An arginine on one strand of the target, a phage head closure protein from an unclassified Novosphingobium, marked the site addressed by a 69-residue helical minibinder. The rest of the site combined neighbouring strands, a largely nonpolar helix and several loops. All structures and effects described here came from computational prediction, and none was measured.

Target sequence: MADYGRNSGALRDRIQLRRMQLVDDGKGGQTKAPIIYAQPYARIEDLGGRESVIAHALQGIKAVRITIRWQEGVSEEDQVILPDGSEVTVTAPPTDPDYRRRWLVIMASNESVVRAE

Starting binder: SIDKRKAARLLRRMKKAVEEVPSQDGKELLKILAWLIRKNRNKPRGLREAIEKFTIVADHYEREVAAAQ

Computed backbone of the complex, before any changes:
């Protein structure tokens, strides 16, 4: 049975949660800007990193399970800025693994793409 | 497109393997693949990269199925 950050000592990394929001542009219109709306402590685990074939195949893809203390408002397609400065995108609605509102599990990945020109 | 068809086949291959011999990591990686295909459907380099990397992952889970038989 997987444990989901069952004590706060396992939440050692600080992350930033970011969402693009429309903000006033100062000219009567709006523009999208990245807004950091929370900076919780987190546990970060690489998916598949314990199997050497998968770990090698997924070099360049940062697929992670992120556990934080429960909070509302984290959504699919939000950005997570990891401690090393890399950015990943929330890939699915976060889950409350034991339905007790203690923990929130966030699955995230970079898009692994070279920017299209 | 050829890459979009390859991506659809890859998703079906991996889903079949992961359902036959279930694993938590396999199920999570399957969902990540589906998400990557959607995010990169109009980005040929990204779609090819996802296909290339996850073909190796799908091969791994197919070997797990063969070993379980």
């Amino acid at each position: 049975m997987a444990d989901y950050g069952r004590n706060s000592g396992a939440l050692r990394d600080r992350i930033q949660l970011r969402r693009m929001q429309l903000v006033d542009d100062g000219k009567g219109g709006q523009t999208k800007a990245p807004i950091i709306y929370a900076q919780p402590y987190a546990r970060i685990e690489d998916l598949g990193g314990r199997e050497s074939v998968i770990a090698h195949a997924l070099q360049g893809i940062k697929a992670v399970r992120i556990t934080i203390r429960w909070q509302e408002g984290v959504s699919e397609e939000d950005q997570v800025i990891l401690p090393d400065g890399s950015e990943v995108t929330v890939t699915a609605p976060p889950t409350d693994p034991d339905y007790r509102r203690r923990w929130l599990v966030i699955m995230a990945s970079n898009e692994s793409v070279v920017r299209a020109e | 497109s050829i890459d979009k068809r390859k991506a659809a086949r890859l998703l079906r291959r991996m889903k079949k393997a992961v359902e036959e011999v279930p694993s938590q990591d396999g199920k999570e990686l399957l969902k990540i693949l589906a998400w990557l295909i959607r995010k990169n459907r109009n980005k040929p380099r990204g779609l090819r990269e996802a296909i290339e990397k996850f073909t190796i992952v799908a091969d791994h889970y197919e070997r797990e199925v063969a070993a379980a038989q």

The binder met the target with its second and third helices. Each round tested one replacement against the reference, the best design up to that point, initially the starting binder.

The first round tested K53R in helix 3, where Lys53 lay against target Ala57 and Ile61 and hydrogen-bonded to the Gln59 backbone. Predicted binding was equivalent to the reference, which stayed in place. Arginine kept these contacts and added a bond to the Ala57 backbone, a gain perhaps offset by its nearness to the like-charged target Arg115.

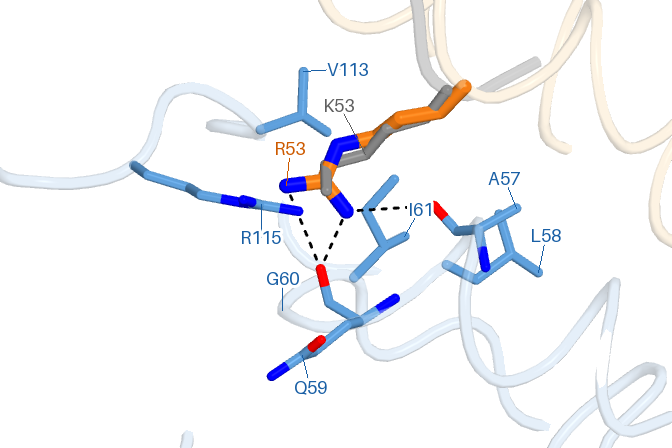
K53R beside target Ala57, Gln59, Ile61 and Arg115, with the old side chain gray, the new one orange and target residues blue. Here and below, any dashes link polar atoms that lie close in one sampled model; the text goes by what most predictions agree on, which may be fewer bonds.

V57F changed a helix 3 valine that rested on target Leu58. It appeared to hurt predicted binding severely. The phenylalanine met Ile54 instead, while binder Tyr61 lost Ile54 and binder Ile32 lost Thr91 and Ser109. The ring was probably too bulky for this spot and shifted the binder.

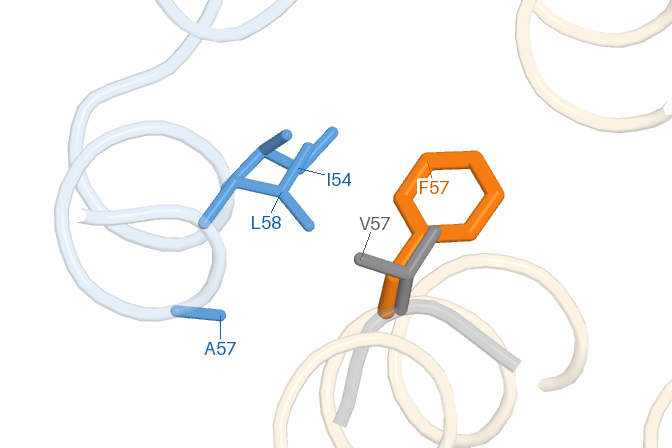
V57F with target Ile54, Ala57 and Leu58.

K53F returned to the lysine beside target Ala57, Gln59 and Ile61. Once it was introduced, the modelled interaction weakened greatly. The variant could not be placed reliably on the target, so its contacts were unknown. Given that arginine was tolerated, the position may need a flexible hydrogen-bond donor.

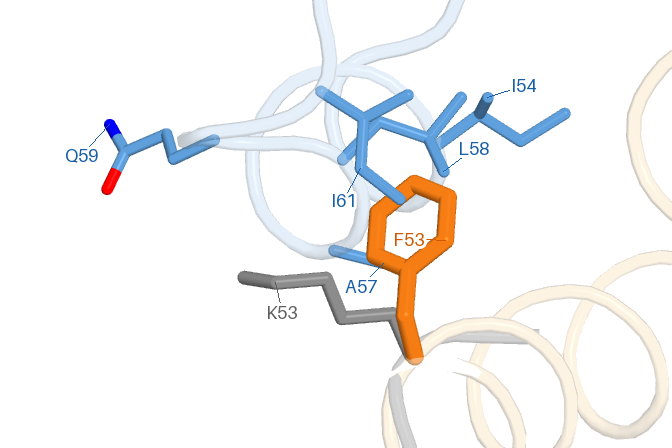
K53F laid onto the earlier design's pose, near target Ala57, Gln59 and Ile61.

In helix 2, I32Q replaced an isoleucine seated on target Ala63, Thr91 and Ser109. The prediction was a large regression from the reference. Glutamine retained Ala63 and hydrogen-bonded to Ser109 but lost Thr91. That bond presumably could not repay the cost of burying an amide in place of a nonpolar side chain.

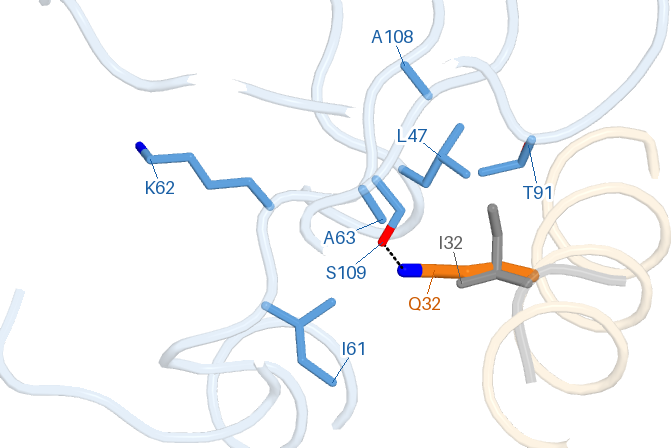
I32Q with target Ala63, Thr91 and Ser109.

S23D altered a loop serine just before helix 2 that had no stable contact with the target. Predicted binding was better, and this variant became the reference. The aspartate made no stable contact either, although binder Asp25 gained contact with Gly48 and binder Glu28 lost its salt bridge to Arg65. These changes did not clearly explain the gain; an effect on the start of the helix was one possibility.

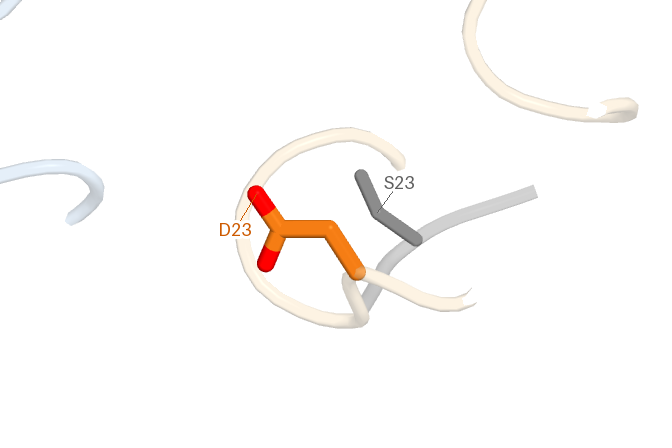
S23D, with no target residue close enough to be drawn.

On the S23D background, E28F replaced a helix 2 glutamate lying against target Leu47 and Met107. It seemed very harmful to binding in the model. The ring touched both residues as well as Arg65, but binder Asp25 left Leu47 and Gly48 and paired with Arg50. A bulky, uncharged group probably fitted poorly beside Arg65.

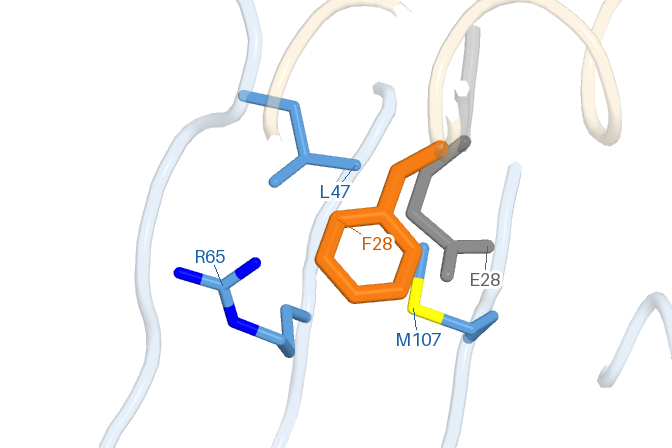
E28F with target Leu47, Arg65 and Met107.

I56M changed a helix 3 isoleucine that touched target Ala57. With it in place, the predicted interaction persisted essentially unaltered, and it was not kept. Methionine made the same contact, suggesting that either nonpolar chain could cover the small alanine.

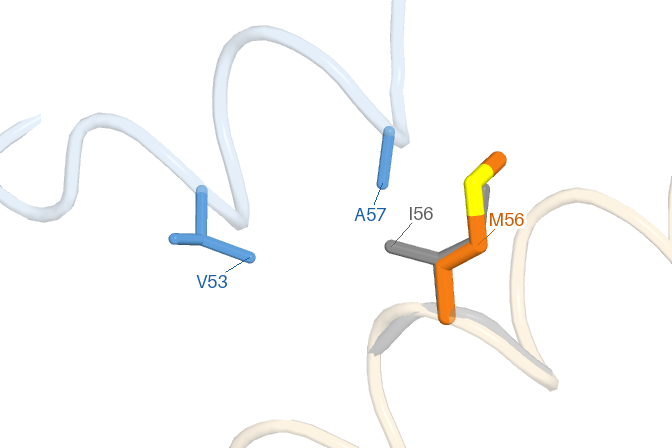
I56M with target Val53 and Ala57.

E49A shortened a helix 3 glutamate that only grazed target Val113 and Val114. The computed result showed no real change from the reference, which was retained. Alanine settled against Val113, and the glutamate's charge had apparently contributed little.

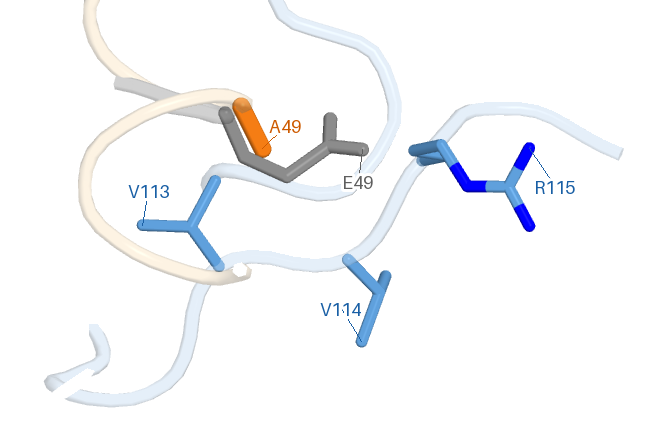
E49A with target Val113, Val114 and Arg115.

W35H replaced the helix 2 tryptophan that hydrogen-bonded to target Glu77 and spread across Thr89, Thr91, Ser109, Asn110 and Glu111. Predicted binding was worse than the reference. Histidine touched Thr91 and bonded to Glu111 but gave up the rest, and binder Asp25 and Glu28 slipped from Gly48 and Leu47, respectively. The smaller ring likely covered too little of this broad surface.

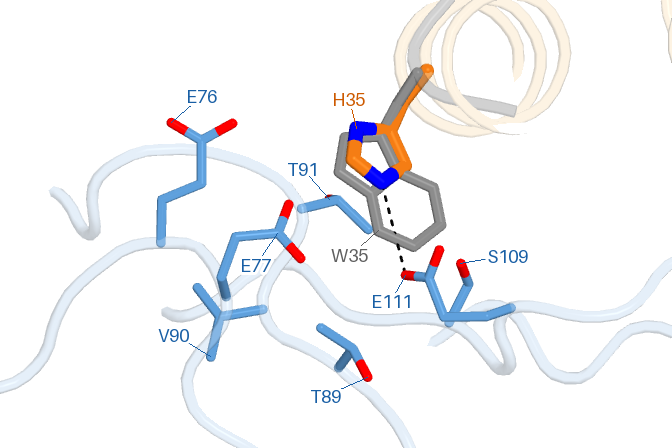
W35H with target Glu77, Thr89, Thr91, Ser109 and Glu111.

N40Y enlarged an asparagine at the end of helix 2 that had only marginal contact with target Glu111. It appeared to damage predicted binding heavily. Yet tyrosine lay against Glu111 and Val113 and hydrogen-bonded to the backbone of each. The contacts did not account for the loss, although a rigid ring may have been hard to accommodate beside this loop.

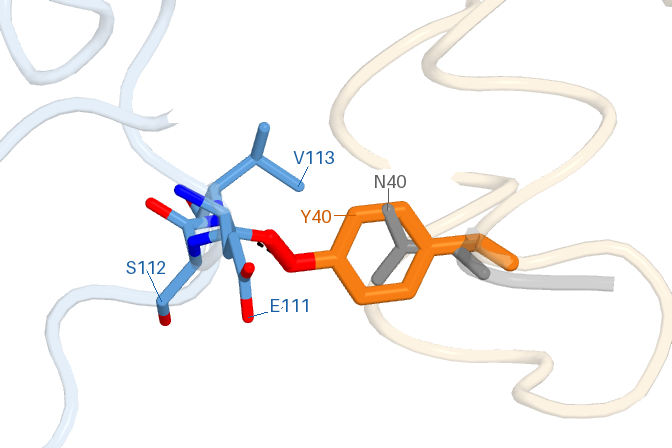
N40Y with target Glu111, Ser112 and Val113.

W35N revisited the tryptophan that spanned target Glu77, Thr89, Thr91 and Ser109 to Glu111. Once it was introduced, the computed interaction weakened sharply. Asparagine scarcely reached Thr91, and the shifts elsewhere matched those seen with histidine. The decline from tryptophan through histidine to asparagine suggested that a large, flat side chain was needed.

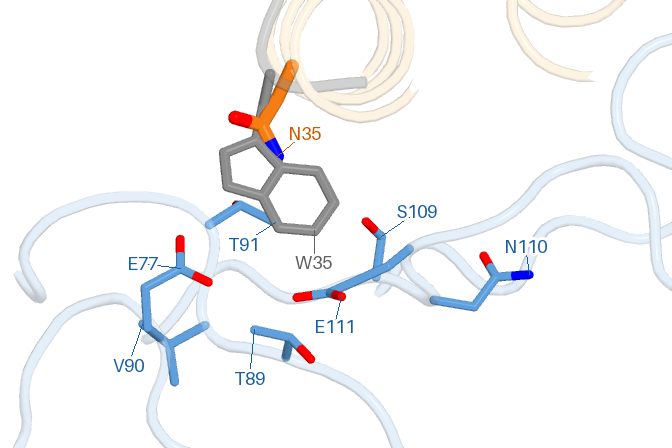
W35N with target Glu77, Thr89, Thr91 and Glu111.

E49I put a branched nonpolar residue in place of the glutamate at the fringe of target Val113 and Val114. The prediction showed no appreciable change, and the reference stood. Isoleucine contacted both valines, and binder Lys53 gained a bond to the Ala57 backbone. As glutamate, alanine and isoleucine fared alike, this position was probably peripheral.

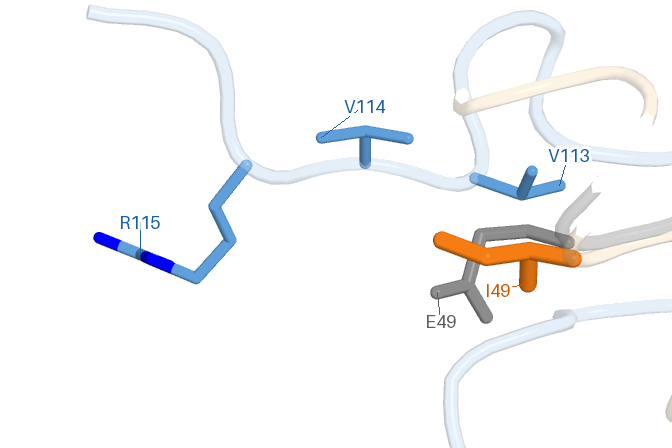
E49I with target Val113, Val114 and Arg115.

N40Q added a methylene to the asparagine that brushed target Glu111. Predicted binding was better, and S23D/N40Q became the reference. Glutamine hydrogen-bonded to the Glu111 backbone and rested on Val113. Elsewhere, binder Asp25 traded Gly48 for a salt bridge with Arg50, Glu28 left Leu47 and regained Arg65, and Leu29 reached Gly48. Since tyrosine had also reached the Glu111 loop, the benefit probably lay in doing so with a slim, flexible chain, or in these accompanying shifts.

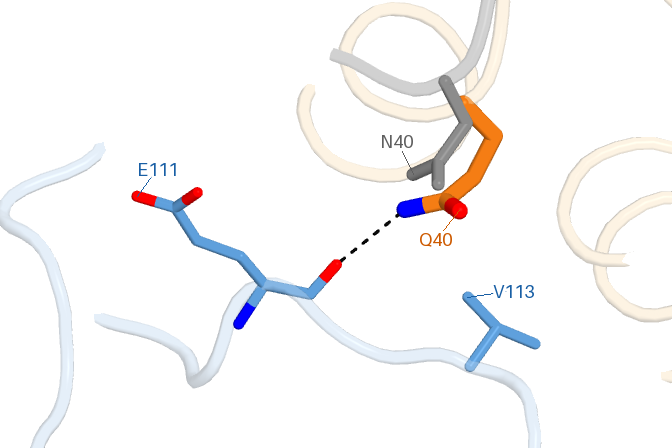
N40Q with target Glu111 and Val113.

F54Y added a hydroxyl to the helix 3 phenylalanine nestled against target Leu58 and Ile61. It seemed to hurt binding in the prediction. Tyrosine kept Leu58 but lost Ile61, while binder Arg45 lost Val114 and Lys53, by then bonded to the Val113 backbone, lost that bond. The polar group was likely ill-suited to this hydrophobic patch.

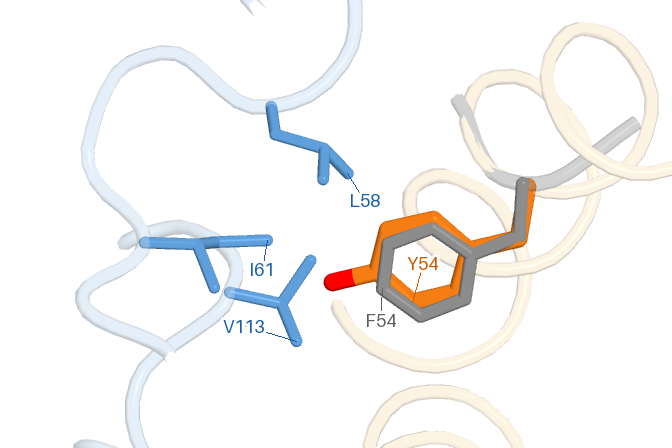
F54Y with target Leu58, Ile61 and Val113.

H60Y replaced a helix 3 histidine that hydrogen-bonded to target Glu51 and touched Val53 and Ile54. With this replacement, the modelled interaction weakened. Tyrosine preserved the Glu51 bond and the Ile54 contact but lost Val53, and the salt bridges from binder Asp25 to Arg50 and from Glu28 to Arg65 disappeared. The longer side chain may have nudged the binder out of register.

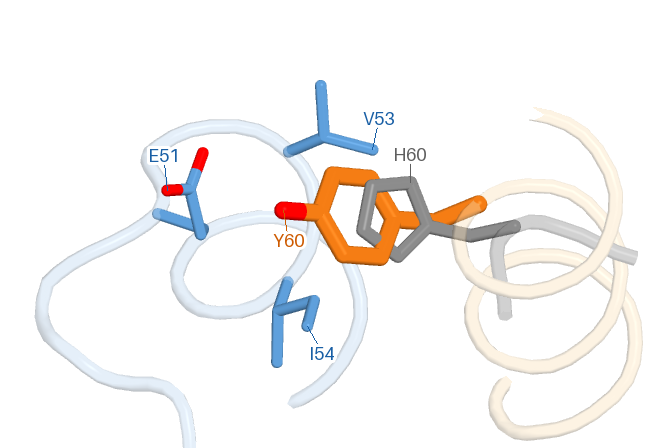
H60Y with target Glu51, Val53 and Ile54.

D25P changed the aspartate near the start of helix 2 that touched target Leu47 and formed salt bridges with Arg50 and Arg65. The computed outcome was about level with the reference, and it was not adopted. Proline lay against Arg50, and binder Asp23 took over the salt bridge to that residue. This handover, together with proline's compatibility with a helix's first turn, may have masked the lost charge.

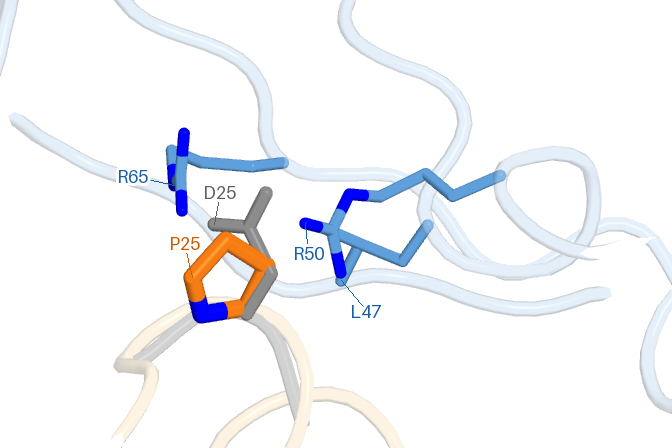
D25P with target Leu47, Arg50 and Arg65.

The best design overall was S23D/N40Q. It was predicted to bind far better than the starting binder, and its interface was modelled with confidence.

Final binder: SIDKRKAARLLRRMKKAVEEVPDQDGKELLKILAWLIRKQRNKPRGLREAIEKFTIVADHYEREVAAAQ

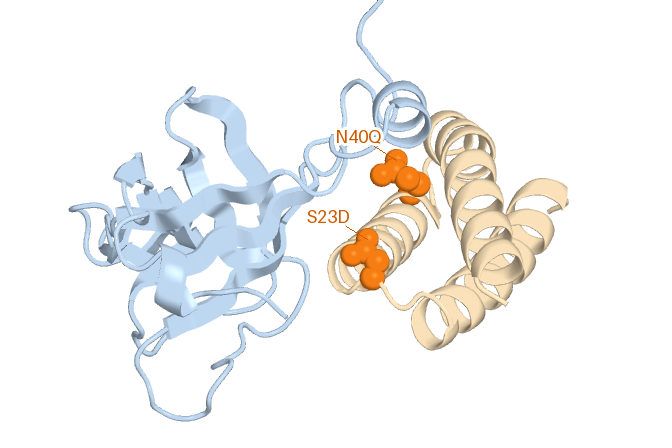
The whole final complex, with the target pale blue, the binder pale orange and the side chains that differ from the start shown as orange spheres.

Taken together, the predictions favored a closely fitted nonpolar centre. On helix 2, this meant an aliphatic residue at binder position 32 over target Ala63, and tryptophan at 35 to cover Thr89 and Thr91 and bond to Glu77. On helix 3, it meant phenylalanine at 54 against Leu58 and Ile61, and a compact valine at 57 against Ile54 and Leu58.

Around this centre, the predictions favored glutamine at binder position 40 for the Glu111 loop, lysine or arginine at 53 to reach target backbone, and histidine at 60 beside Glu51. Acidic residues near the start of helix 2 suited target Arg50 and Arg65: aspartate was favored at 23 and glutamate at 28, whereas 25 accepted proline with Asp23 present. Positions 49 and 56 tolerated the replacements tried. The changes to avoid were phenylalanine at 28, 53 or 57, tyrosine at 40, 54 or 60, a polar amide at 32 and a smaller side chain at 35. Added contacts alone did not ensure better predicted binding.